# Nanobody variants against a Thermoactinomycetaceae GNAT protein

The target is an acetyltransferase (GNAT) domain-containing protein from Thermoactinomycetaceae.

Target sequence: MTSIHLSLDLTQTTLSTPPSMDPNYYFFALSSEEDSEKNRKMLYELVREGVLDDPGHKSGDFETYHDFINNIYYKHYWKHRETTFLASHHGKWIGLTTLTVNGNKAHNGLTVVTKEHRGFGIATALKQKMILVCLEKGIQSISTHVASTNDPMLSINRKLGFIKTP

Starting nanobody and first template, numbered sequentially: QVQLVESGGGLVQAGGSLRLSCAASGFTVSKAFMWWYRQAPGKEREWVAAIFSKGDRTWYADSVKGRFTISRDNAKNTVYLQMNSLKPEDTAVYYCNVFDLSNISNLNTYWGQGTQVTVSA

All structures here are predicted, and the binding outcomes are computed from them rather than measured.

## 1. L to F at position 107

Changing L to F at position 107 renders the binder less potent in the prediction. In the template, this CDR3 leucine packs against target F27, F28 and F85, and its backbone hydrogen-bonds to target K129 and the F27 backbone. The variant has no reliable pose, possibly because a ring crowds this aromatic patch.

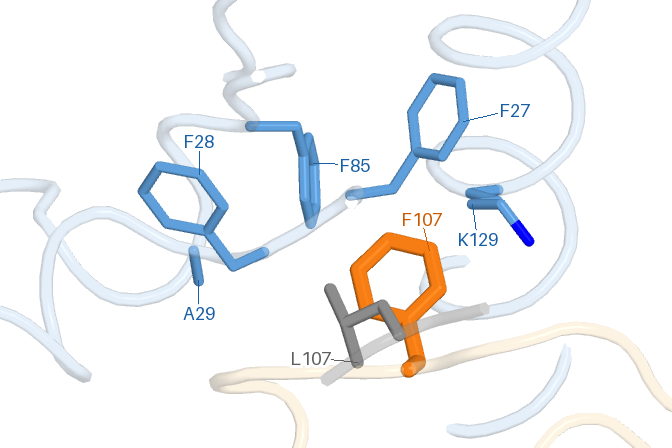
L to F at position 107 beside target F27, F28, F85 and K129, with the old side chain gray, the new one orange and target residues blue. Here and below, any dashes link polar atoms that lie close in one sampled model; the text follows the consensus of the predictions, so the two can differ.

## 2. L to A at position 107

With L to A at position 107, predicted affinity is lower than the template's. No dependable pose emerges. Alanine can still form backbone hydrogen bonds, so the likely cost is lost packing against target F27, F28 and F85.

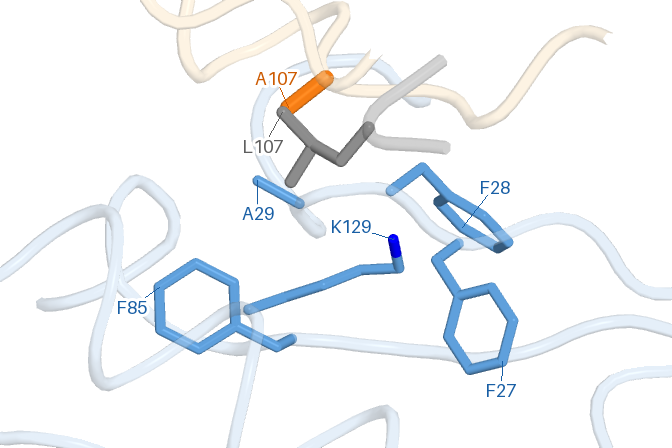
L to A at position 107, with target F27, F28, F85 and K129.

## 3. T to P at position 109

The binder bearing T to P at position 109 performs like the template in the model. The CDR3 threonine only grazes target P18, K129 and L132, whereas proline packs against target M21. The pose shifts, and binder W35, Y37 and W47 lose packing on target L132, T17 and T14, respectively, perhaps offsetting any gain. The threonine stays.

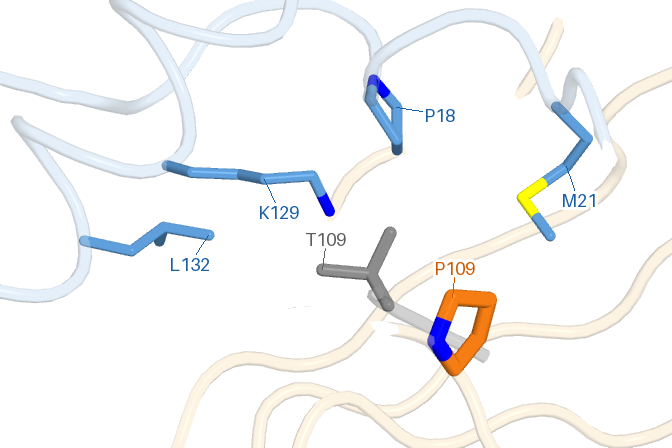
T to P at position 109, with target P18, M21, K129 and L132.

## 4. F to Y at position 99

Changing F to Y at position 99 appears to impair predicted binding. The CDR3 phenylalanine rests on L132 and V133 of a target helix, and the variant cannot be placed with confidence. The added hydroxyl may be poorly accommodated against this nonpolar surface.

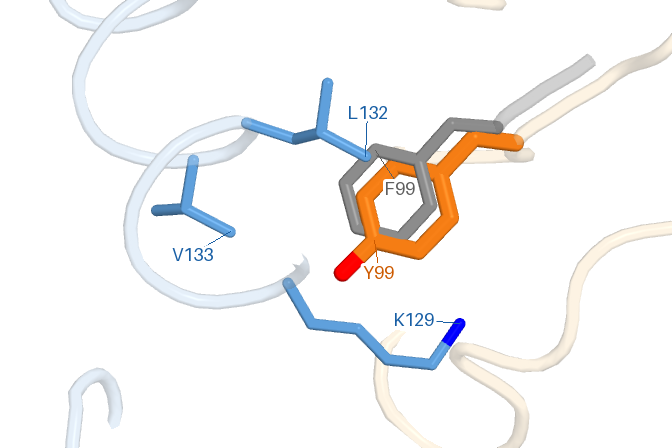
F to Y at position 99, with target K129, L132 and V133.

## 5. L to V at position 107

For L to V at position 107, the model indicates a probable impairment. The pose is again uncertain. Valine is shorter and branches nearer the backbone, so it may not reach into target F27, F28 and F85. Together with phenylalanine and alanine, this suggests that leucine's shape matters beyond its hydrophobicity.

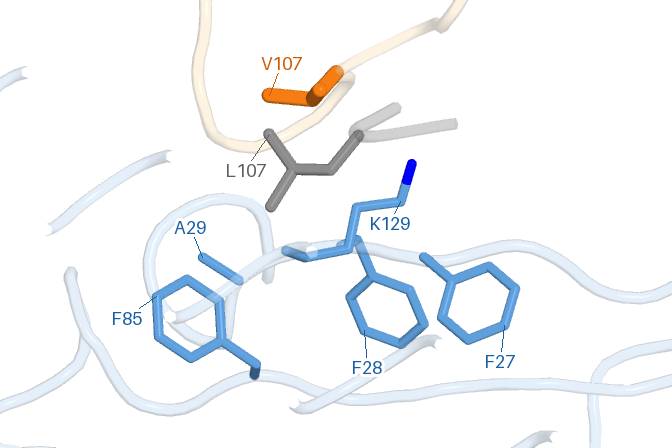
L to V at position 107, with target F27, F28, F85 and K129.

## 6. N to F at position 108

Calculations indicate that N to F at position 108 disfavors complex formation. The CDR3 asparagine hydrogen-bonds to the backbone of Y25 and F27 in a target strand. Phenylalanine has no polar group to do this, which may explain why no convincing pose is found.

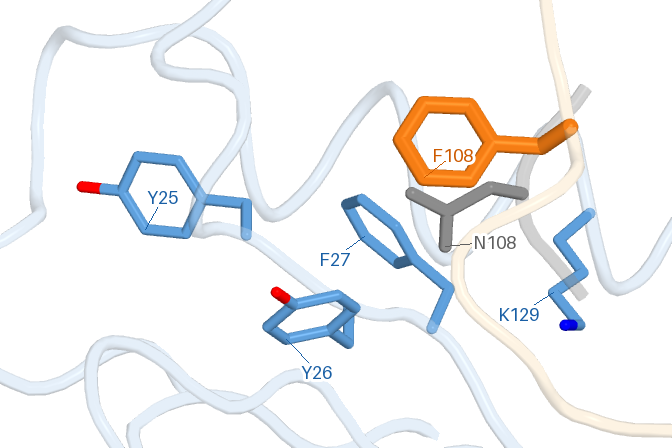
N to F at position 108, with target Y25, Y26, F27 and K129.

## 7. F to P at position 99

Changing F to P at position 99 makes the binder less potent in the model, which gives no trustworthy pose. Proline removes the aromatic ring that covers target L132 and V133 and also constrains the start of CDR3. Either effect could be responsible.

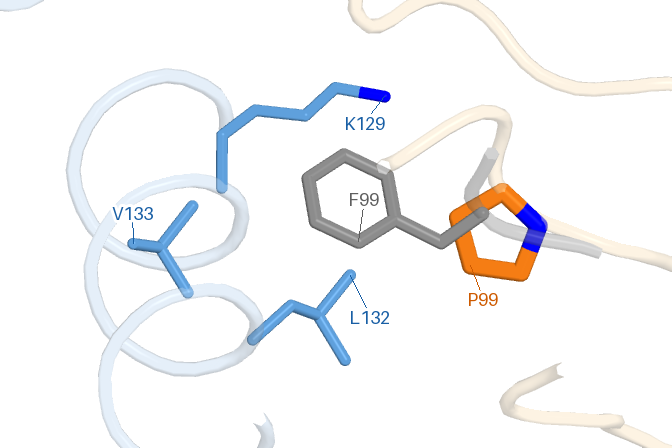
F to P at position 99, with target K129, L132 and V133.

## 8. R to Y at position 57

Predicted affinity with R to Y at position 57 seems about the same as the template's. The CDR2 arginine hydrogen-bonds to the backbone of target L135 and E136, while tyrosine makes no persistent contact. Binder W47, F99 and N108 also lose contacts with target L15, V133 and Y25, respectively. These interactions seem dispensable here, but with no gain the arginine is retained.

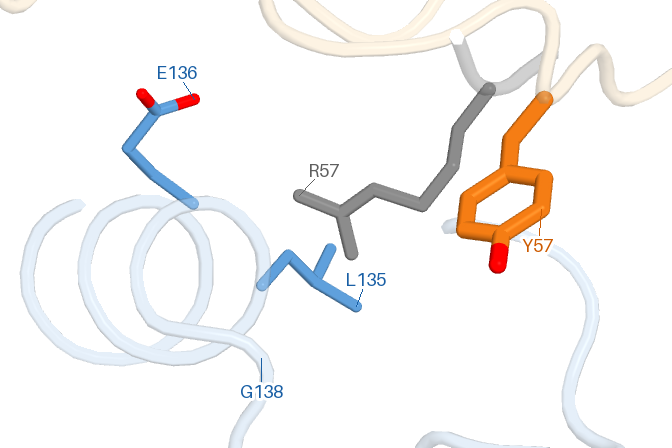
R to Y at position 57, with target L135, E136 and G138.

## 9. F to D at position 33

The binder bearing F to D at position 33 is predicted to underperform the template. The CDR1 phenylalanine packs against target L132, and the variant lacks a credible pose. Aspartate probably fails by placing a small, charged group on a hydrophobic surface near the acidic target E136.

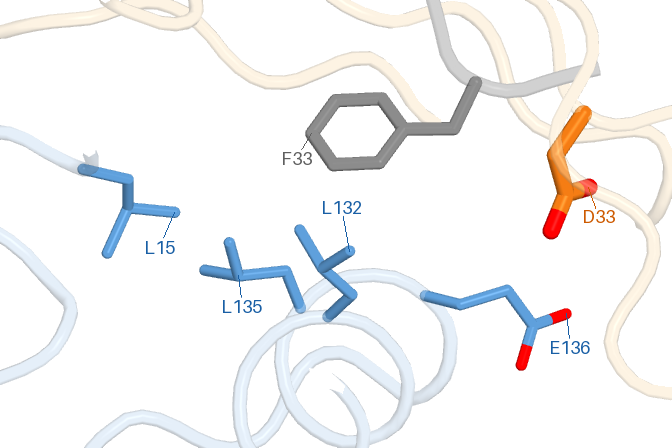
F to D at position 33, with target L15, L132, L135 and E136.

## 10. F to Y at position 33

Changing F to Y at position 33 appears to have no effect on computed binding. Tyrosine preserves the packing on target L132 and extends it to L135. Binder R57, I104 and S105 gain contacts with target L10, A29 and Y26, respectively, while binder F99 leaves target V133. Either aromatic ring seems to serve, and the template keeps phenylalanine.

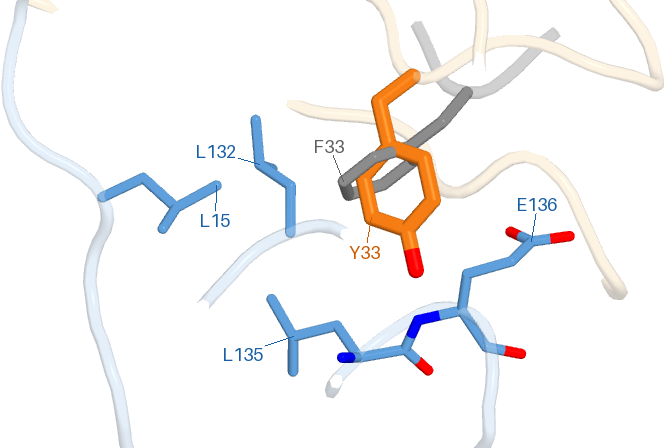
F to Y at position 33, with target L15, L132, L135 and E136.

## 11. N to W at position 108

The prediction for N to W at position 108 is a probable impairment. As with phenylalanine, the pose is unresolved. A bulky indole is unlikely to reproduce the small amide's hydrogen bonds to the backbone of target Y25 and F27.

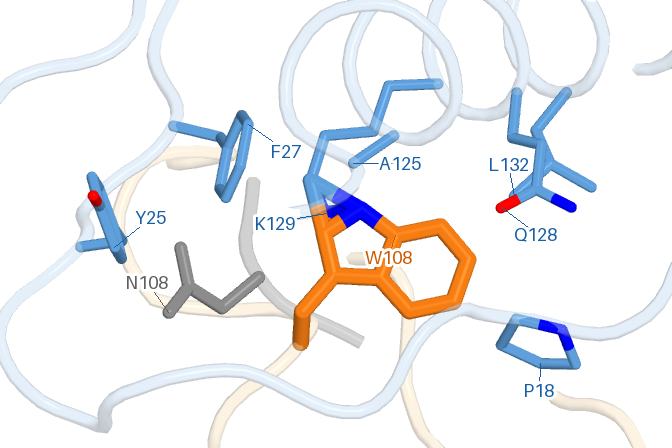
N to W at position 108, with target P18, Y25, F27 and K129.

## 12. K to R at position 54

Calculations indicate that K to R at position 54 favors complex formation. The CDR2 lysine only brushes target E136, whereas arginine hydrogen-bonds to its backbone. The guanidinium group plausibly suits the exposed carbonyls near the end of this helix.

Other contacts move too, so that bond may not explain the whole gain. Binder F33 adds packing on target L135, and binder R57 and W59 bond to the backbone of target L10 and T13. Binder Y37, W47 and N108 lose contacts with target T17, T14 and Y25, respectively. This variant becomes the template.

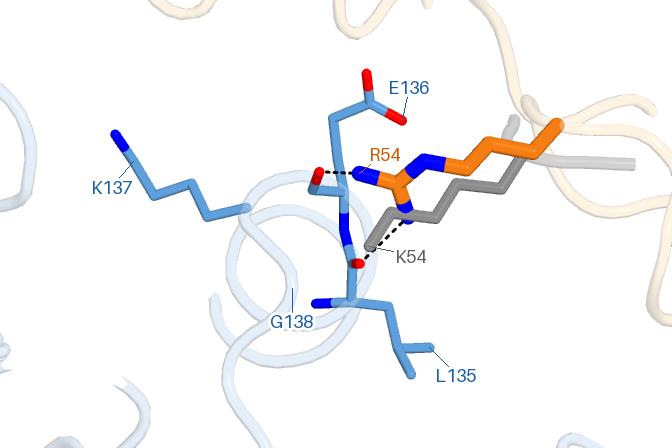
K to R at position 54, with the old binder laid onto the new pose beside target L135, E136, K137 and G138.

## 13. F to T at position 52

Changing F to T at position 52 leaves the binder neither more nor less potent in the prediction. The CDR2 phenylalanine packs on target L135 and E136, while threonine scarcely reaches E136. Binder F33 and S53 gain contacts with target E136, possibly compensating, and binder W59 loses its packing on target T14. The change is not adopted.

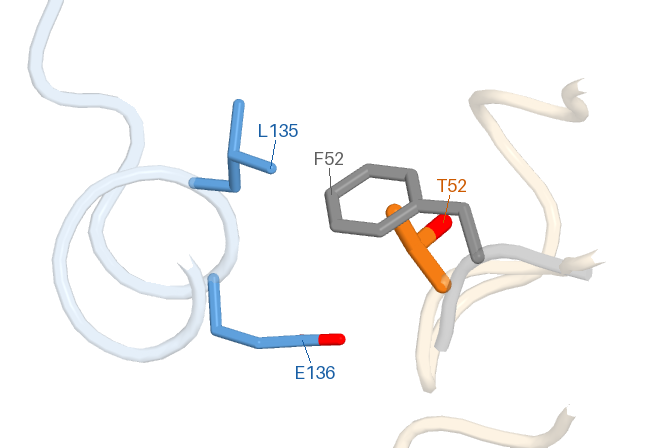
F to T at position 52, with target L135 and E136.

## 14. F to Y at position 99

On the R54 template, F to Y at position 99 gives a lower predicted affinity. Phenylalanine here packs against target K129 and L132, but tyrosine retains only L132, and binder L101 loses its packing on target V133. The hydroxyl seems to disturb how CDR3 sits on the helix, consistent with the earlier tyrosine result.

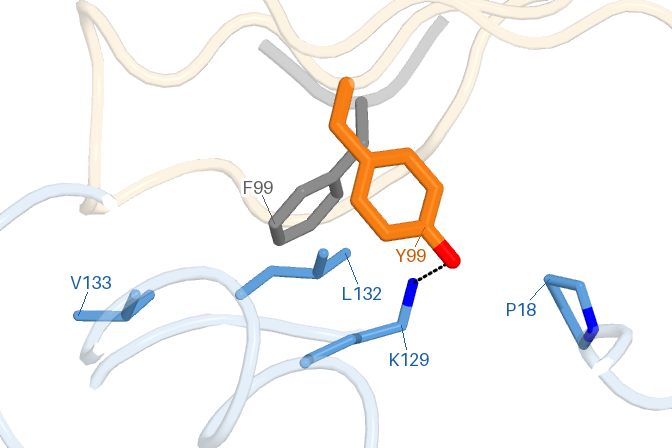
F to Y at position 99, with target P18, K129, L132 and V133.

## 15. S to T at position 53

The binder bearing S to T at position 53 matches the template in modelled binding. Both residues hydrogen-bond from CDR2 to target E136, suggesting that the hydroxyl is the useful feature. Binder N108 regains its bond to the target Y25 backbone without evident benefit, and serine stays.

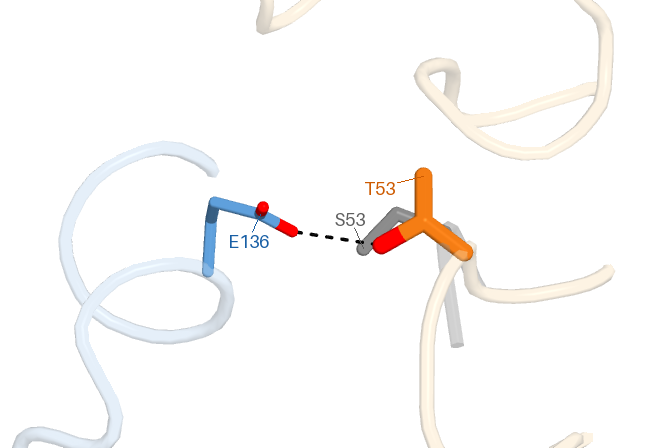
S to T at position 53, with target E136.

## 16. T to S at position 109

Changing T to S at position 109 appears to leave predicted binding unaltered. Each side chain makes only glancing contact with target K129, although binder N108 again recovers its bond to target Y25. As with proline, the position seems tolerant, and the template is unchanged.

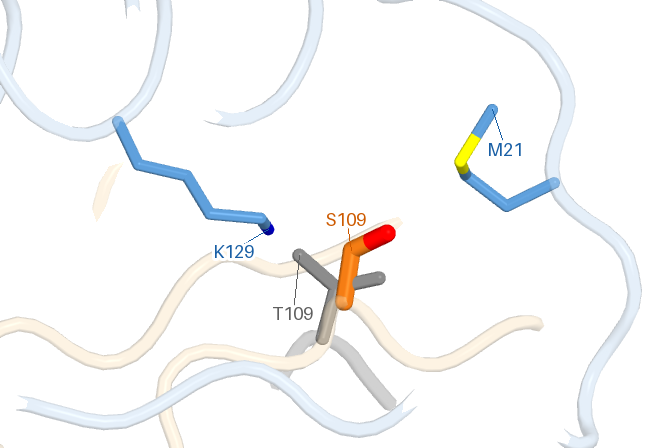
T to S at position 109, with target M21 and K129.

## 17. N to W at position 108

On the R54 template, N to W at position 108 is a probable impairment, and the computed loss is large. Asparagine here packs on target Y26 and hydrogen-bonds to the target F27 backbone, while the variant has no reliable pose. Every aromatic replacement tried points to a need for a compact, polar side chain.

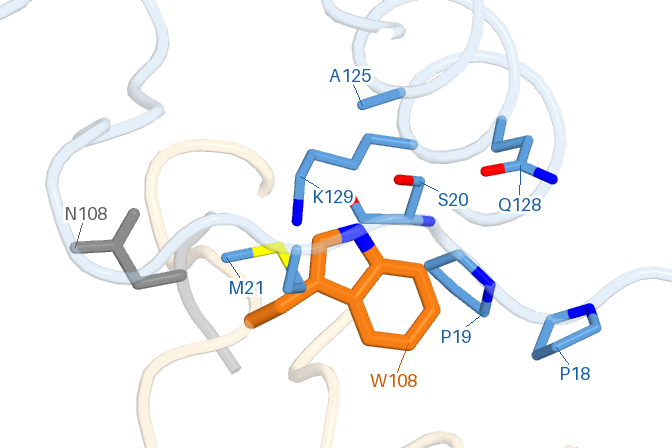
N to W at position 108, with the variant laid onto the earlier design's pose beside target P18, M21, A125 and K129.

## 18. L to P at position 101

Calculations indicate that L to P at position 101 strongly favors complex formation. Leucine and proline both pack against target V133 and E136, so the contacts do not explain the gain. Proline may stiffen CDR3 in a shape suited to binding. The change is carried forward.

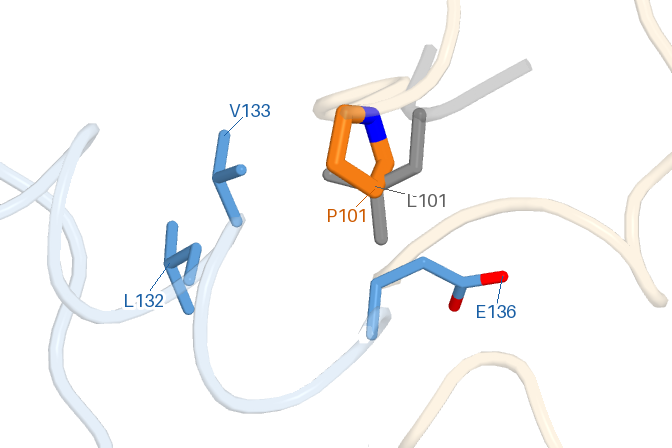
L to P at position 101, with target L132, V133 and E136.

## Final design and target preferences

The best design combines K to R at position 54 with L to P at position 101. Its predicted binding is far better than that of the starting nanobody, and its modelled interface is moderately confident.

Final sequence: QVQLVESGGGLVQAGGSLRLSCAASGFTVSKAFMWWYRQAPGKEREWVAAIFSRGDRTWYADSVKGRFTISRDNAKNTVYLQMNSLKPEDTAVYYCNVFDPSNISNLNTYWGQGTQVTVSA

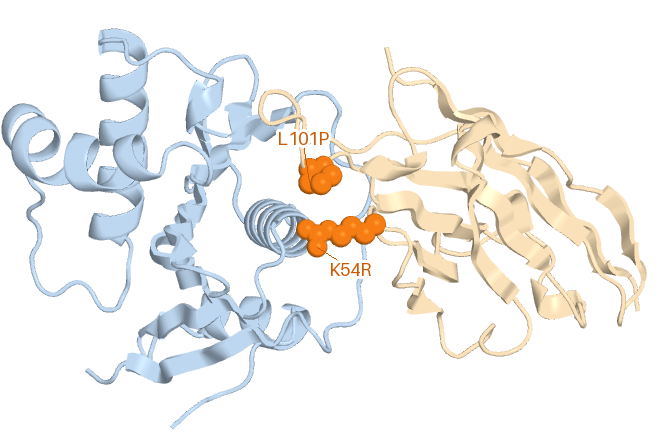
The final complex, with the target pale blue, the binder pale orange and side chains that differ from the start as orange spheres.

The predictions favor a binder that grips both a strand and a helix of this target. Along the strand, binder I104 and L107 pair backbone to backbone with target A29 and F27. Position 107 favors leucine against target F27, F28 and F85, and position 108 favors asparagine for hydrogen bonds to the target Y25 and F27 backbone.

On the helix, the models favor an aromatic ring at binder position 33 against target L132 and L135, phenylalanine at 99 against target K129 and L132, and proline at 101 against target V133 and E136. Target E136 is well served by a small hydroxyl residue at binder position 53 and arginine at 54. Binder positions 52, 57 and 109 tolerate the replacements tried.

The predictions argue against aspartate at binder position 33, tyrosine or proline at 99, alanine, valine or phenylalanine at 107, and bulky aromatics at 108.